Target, a putative pre-16S rRNA nuclease from the Bacteroidota/Chlorobiota group: MSTLSSEARVVGIDVGTKRVGVAVADPLRLFAQPHGTYAPDEALDVLQALRDADGIARIVVGWPLTEEGTAEEATEMVEAYVERIREALGTVEVAREDERYTSEIAKDLLREAGVSQPGRYDKGRVDAAAAAVILQGFLNRTG

Starting nanobody (VHH): QVQLQESGGGLVQPGGSLRLSCAASGTDIGLYTMGWYRQAPGKERELVASILTFGFTIYAESVEGRFTISRDNVKNTLYLQMNSLKPEDTAMYYCRDVQRNSWGQGTQVTVSS

The two are predicted to dock like this:
Amino acid sequence: MSTLSSEARVVGIDVGTKRVGVAVADPLRLFAQPHGTYAPDEALDVLQALRDADGIARIVVGWPLTEEGTAEEATEMVEAYVERIREALGTVEVAREDERYTSEIAKDLLREAGVSQPGRYDKGRVDAAAAAVILQGFLNRTG
Amino acid sequence: QVQLQESGGGLVQPGGSLRLSCAASGTDIGLYTMGWYRQAPGKERELVASILTFGFTIYAESVEGRFTISRDNVKNTLYLQMNSLKPEDTAMYYCRDVQRNSWGQGTQVTVSS
């Protein structure tokens, strides 16, 4: 399937224990758009559907590194989810996007808004937006 | 090198309106998270509003419903429309390229009878 598509998409994800944010780049790989927020199992179904519809050239995964050392546990969670993606999608290119210098401040703004004003910035909107921030950072850097 | 130049500040009566502009060069404001911050004398800078690349906006609770952040990617200019101004909004207002942590020089807004 994906070997026949010349317009395979770049997909970004923000992995959490309860929710996974998903974003998709346009076919020209210039702009990221939020796609949605899903439970971890549901997000795998969404990725399979995106692959079946358009192909996936690359999945960009936010990589949660901090200076305070909590990154080891968060890193293990993300690594485990990447393995689930590979089981669900087969061989797919996965890129790590270091959040510390490209997306961390914007993600922090989103998280703070969701905490202080949950009625206006609900978790689904915030998580999908975070995935788009991660993906846009990747596109700006590689692009 | 990112350069940000604010304008549009001034003296206004309570209930009045102002529109701030931030002309940017050395960056493409459509590709980066941009924001407006403010600082009253003796206080820390605080977020007023931010706009993400795909148009998602964030507002501080104190300005929600009164202020609107926007941008014109063709003019590479960020805006802050401030309505229903209160004395508490008196501050120096700064434009920021959030991702690259670059700041403008600021423009003064004073809300006073």

The site was a largely helical surface bordered by a strand and loops. The nanobody's CDR2 covered a hydrophobic patch around target L110, A129 and V133, while CDR1 reached F31 and N140, and CDR3 lay against T102, I105 and L109.

All structures and binding outcomes here were computed by a model, not measured. Numbering is sequential along each chain rather than by an antibody scheme. Each mutant was compared with the parent sequence, the best design up to that point.

## Mutant 1: S50D/F56R

S50D/F56R was strongly disfavored by the calculation, which found no reliable binding pose. In CDR2, S50 had grazed target L109, and F56 had rested against L110, Y121, R125 and A129. Both substitutions brought charge to a largely nonpolar surface, and R56 may also have been repelled by target R125.

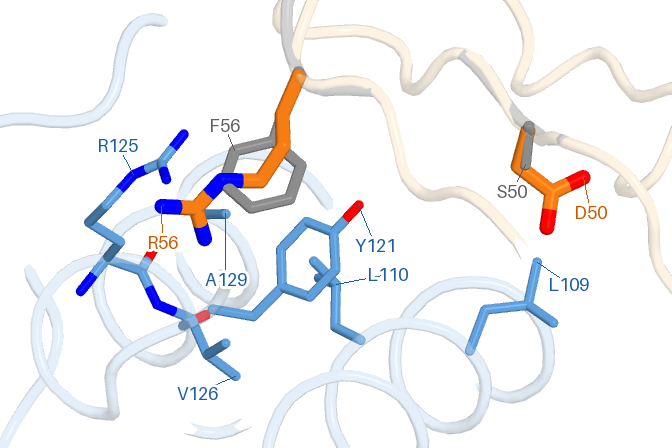
S50D/F56R on the parent pose near target L109, L110, Y121 and R125, with old side chains gray, new ones orange and target residues blue. Dashes in these pictures mark polar contacts in a single prediction; the text goes by what most predictions agree on, which may be fewer bonds.

## Mutant 2: L31S

L31S was predicted to bind far worse, and no dependable pose emerged. In CDR1, L31 had packed against target F31 and hydrogen-bonded to N140 through its backbone. Serine could in principle keep that bond, so lost hydrophobic contact was the likelier cause in this parent.

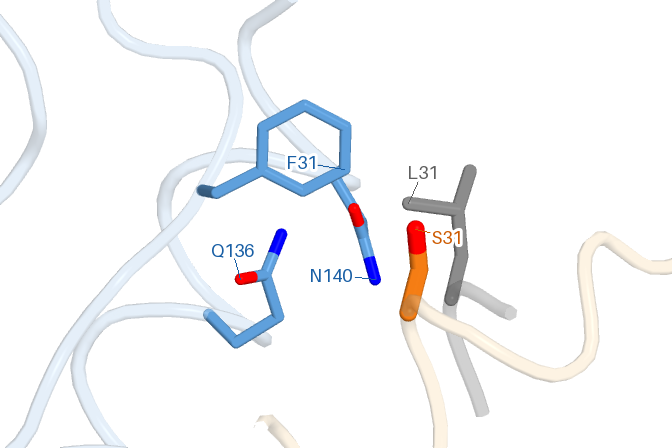
L31S beside target F31, Q136 and N140.

## Mutant 3: L31G/F54M/I58D

L31G/F54M/I58D was predicted to be highly damaging and could not be placed with confidence. Glycine removed the side chain facing target F31, methionine replaced the ring lying on P34, A129, A132 and V133, and aspartate put a charge where I58 had met L109 and L110. Any of these could have been responsible.

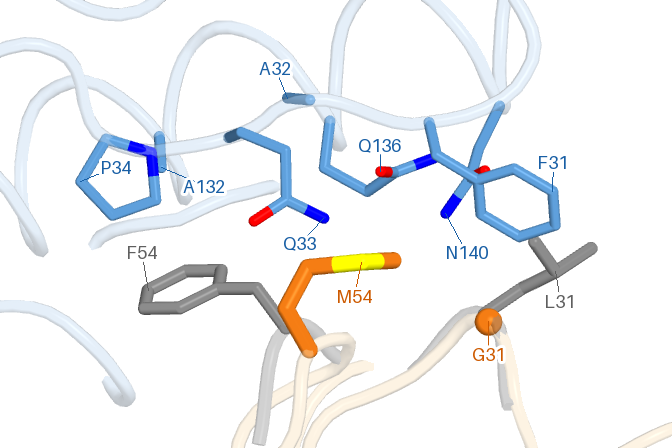
L31G and F54M on the parent pose near target F31, P34, A132 and N140.

## Mutant 4: L52P/F54Y/Y59K

The calculation heavily disfavored L52P/F54Y/Y59K. Whereas L52 had packed on target L110 and V133, proline only brushed L110. Y54 contacted target F31 instead of the patch F54 had occupied. K59 kept the backbone hydrogen bonds to Q117 and Y121 but brought positive charge near R120. New contacts elsewhere, with target I105, A106 and A113, evidently did not compensate.

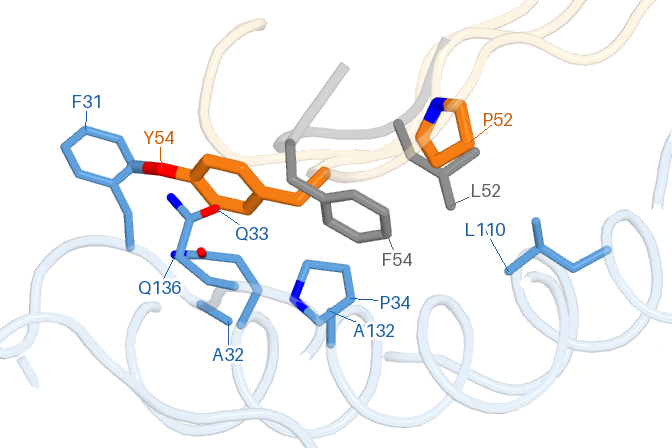
L52P and F54Y among target F31, P34, L110 and A132.

## Mutant 5: L31N/T33N/F56I

L31N/T33N/F56I was predicted to diminish binding sharply, leaving no credible pose. Polar amides replaced the CDR1 side chains that had touched target F31 and A106, and a shorter, branched residue replaced the ring against L110 and Y121. Poorer nonpolar packing was a plausible cause, though no substitution was isolated.

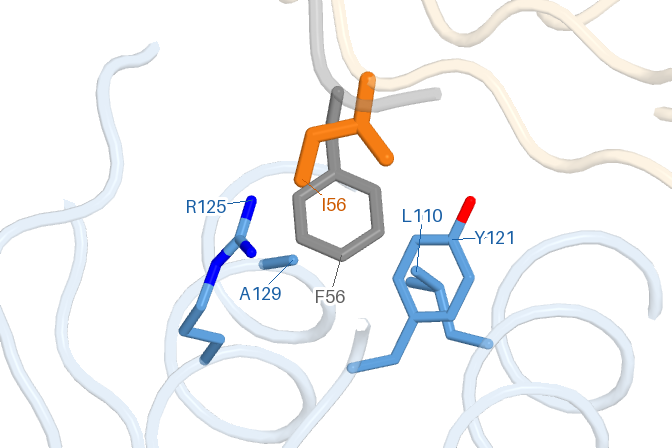
F56I near target L110, Y121, R125 and A129.

## Mutant 6: Q99D

Q99D was predicted to boost binding. In CDR3, Q99 had packed on target T102 and hydrogen-bonded to its backbone, whereas the shorter aspartate only skimmed T102 and A106. Nanobody F54 also lost contact with V133, so the contacts did not explain the gain. This mutant became the parent sequence.

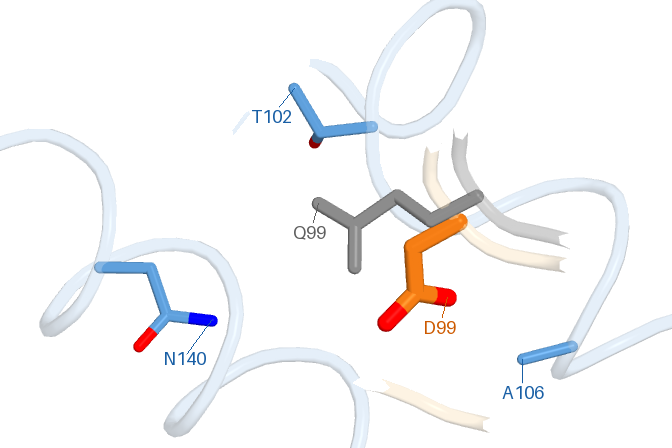
Q99D with target T102, A106 and N140.

## Mutant 7: F54L/I58S

F54L/I58S was predicted to bind much worse and yielded no trustworthy pose. F54 had covered target P34, A129 and A132, while I58 had met L109, L110 and Y121. Both replacements were smaller, and serine was also polar, so CDR2 probably offered too little hydrophobic surface.

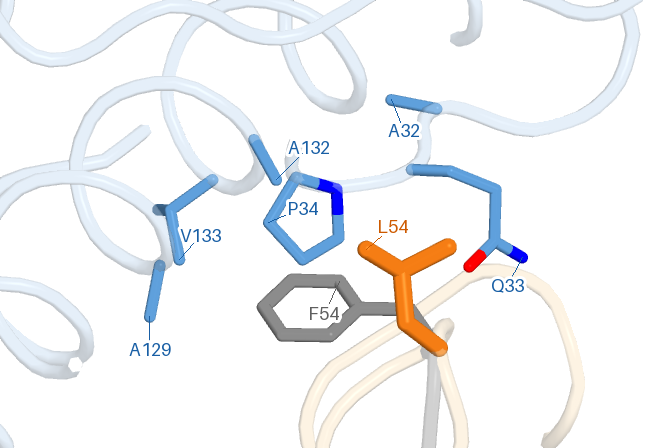
F54L on the parent pose near target P34, A129, A132 and V133.

## Mutant 8: R96V

R96V was strongly disfavored by the calculation. R96, in CDR3, had made only glancing contact with target I105, and valine made no consistent contact at all. The nanobody shifted, and its V98 came away from target L109. The arginine may therefore have helped to position CDR3.

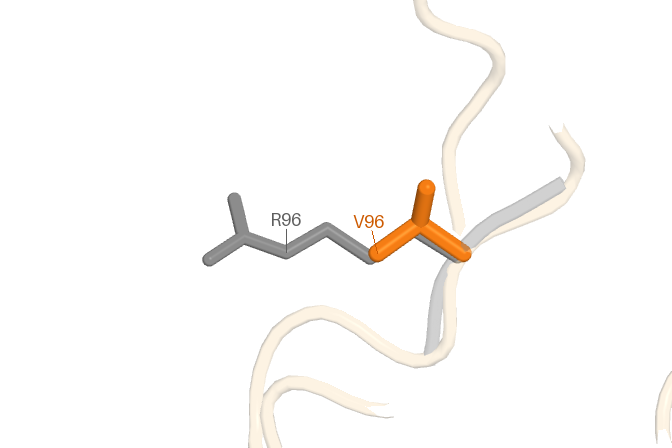
R96V with the parent laid onto the new pose and no target residue close enough to be drawn.

## Mutant 9: T53Q

T53Q was predicted to diminish binding. Glutamine packed on target Q136, as threonine had, and neighboring F54 regained V133. The contacts thus gave no clear reason, although the longer side chain may have fitted this CDR2 position less well.

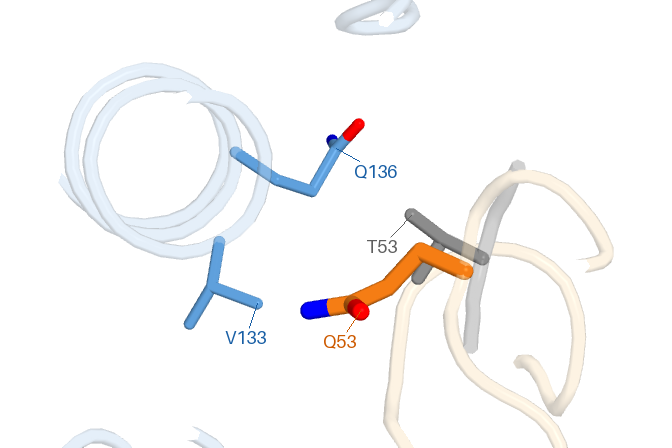
T53Q beside target V133 and Q136.

## Mutant 10: L31S/L52F/T53S

L31S/L52F/T53S was predicted to be advantageous. The larger F52 kept target L110 and V133 and extended to A106, while S53 added a hydrogen bond to Q136. Nanobody F54 recovered V133, and V98 reached A106. S31 gave up target F31 but retained the backbone bond to N140.

Since L31S alone had been very damaging in the starting sequence, the CDR2 substitutions, or the inherited D99, presumably made that loss affordable. All three substitutions passed into the new parent sequence.

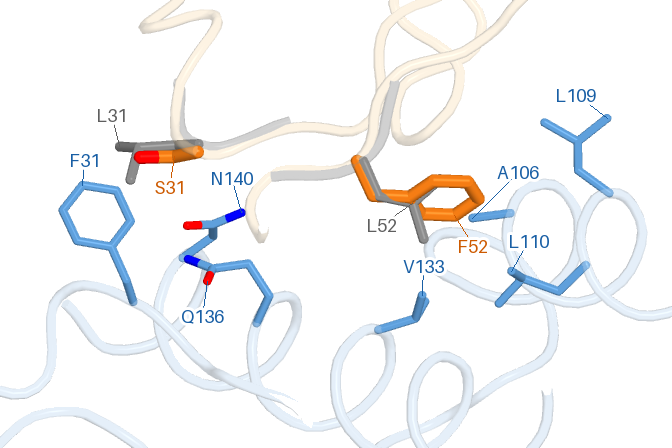
L31S and L52F with target F31, A106, L110, V133 and N140.

## Mutant 11: F54M/Y59L

F54M/Y59L was predicted to be severely damaging, with no convincing pose. Y59 had bonded to target Q117 and Y121 through its backbone, which leucine could also supply. Suspicion therefore fell on losing the F54 ring from P34, A129, A132 and V133, although the two effects were not separated.

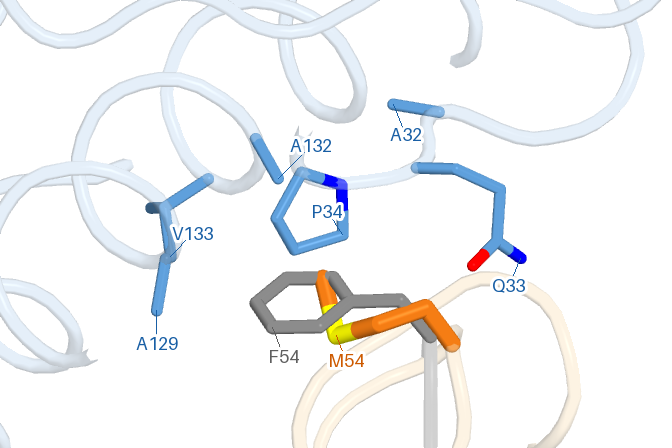
F54M on the parent pose near target P34, A129, A132 and V133.

## Mutant 12: Y32H

Y32H was predicted to be tolerated, with essentially no change. In CDR1, Y32 had packed against target N140, which the smaller histidine only grazed. That contact apparently contributed little, and the parent sequence was retained.

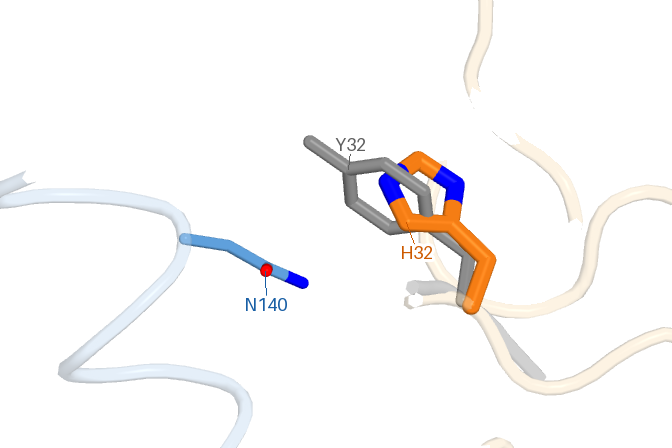
Y32H beside target N140.

## Mutant 13: G30Y/S31W

The calculation was about neutral on G30Y/S31W. Y30 packed on target F31, which glycine had scarcely reached, and W31 met L30 and F31 while keeping the backbone bond to N140. However, nanobody Y32 lost its contact with N140. The extra aromatic bulk brought no net predicted benefit and was not carried forward.

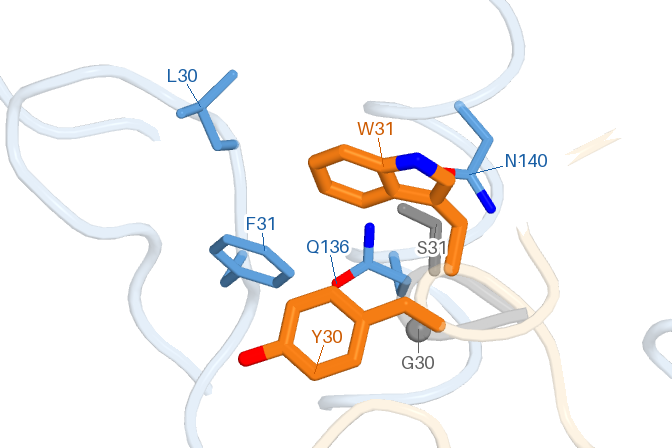
G30Y/S31W near target L30, F31, Q136 and N140.

## Mutant 14: S31L/F56M

S31L/F56M was predicted to bind better. Leucine restored packing on target F31 and preserved the backbone bond to N140. M56 kept L110 and Y121 but gave up the phenylalanine's contact with R125. Elsewhere, nanobody F54 gained Q33 and I58 lost L109. The recovered F31 contact may have helped, as may methionine's flexibility, but neither could be credited alone. Both substitutions entered the parent sequence.

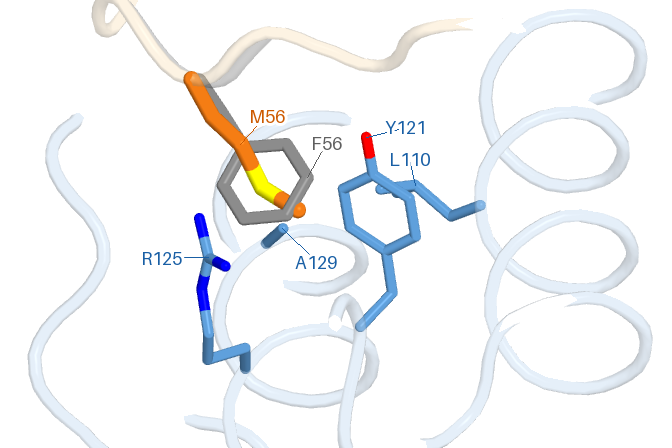
F56M near target L110, Y121, R125 and A129.

## Mutant 15: R96F

R96F was predicted to bind far worse, and its pose was unresolved. R96 had by now packed against target I105, yet a hydrophobic ring could not replace it. Together with R96V, this suggested a need for arginine's charge or its long, flexible shape.

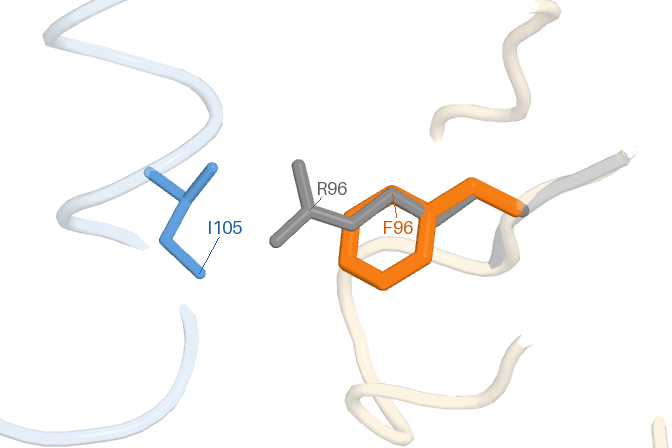
R96F on the parent pose beside target I105.

## The resulting design

The best design was mutant 14: QVQLQESGGGLVQPGGSLRLSCAASGTDIGLYTMGWYRQAPGKERELVASIFSFGMTIYAESVEGRFTISRDNVKNTLYLQMNSLKPEDTAMYYCRDVDRNSWGQGTQVTVSS

It differed from the start by L52F/T53S/F56M/Q99D, with position 31 back to leucine. It was predicted to bind far better than the starting nanobody, through a confidently modelled interface.

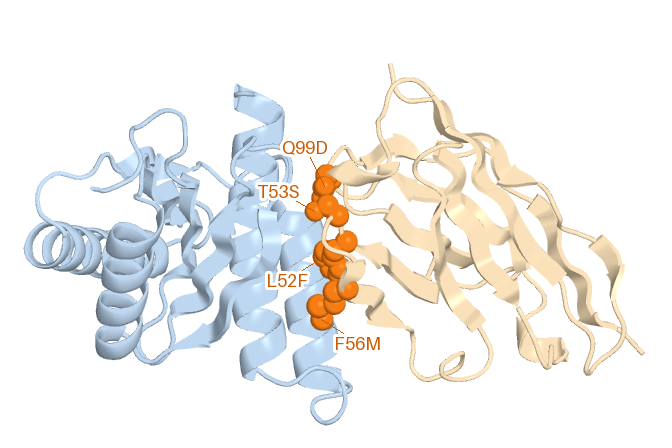
The final complex, with the target pale blue, the nanobody pale orange and side chains that differ from the start as orange spheres.

## What the target wants

The predictions favored a hydrophobic CDR2 core: F52 against target A106, L110 and V133, F54 against P34 and the A129–V133 surface, and M56 and I58 against L110 and Y121. Position 53 appeared to suit a small hydroxyl side chain beside Q136. In CDR1, the modelled interface used L31 against target F31, though serine or tryptophan was accommodated there in some combinations. In CDR3, the calculation favored keeping R96 beside I105 and preferred aspartate to glutamine at 99, while V98 covered I105, A106 and L109.

Polar contacts completed the modelled interface, with backbone hydrogen bonds from nanobody position 31 to target N140 and from 59 to Q117 and Y121, and a salt bridge from framework E64 to R120.

The predictions argued against valine or phenylalanine at 96 and glutamine at 53. Every mutant that replaced F54, or put charged or small polar residues at 56 or 58, was also strongly disfavored, although each carried other substitutions as well.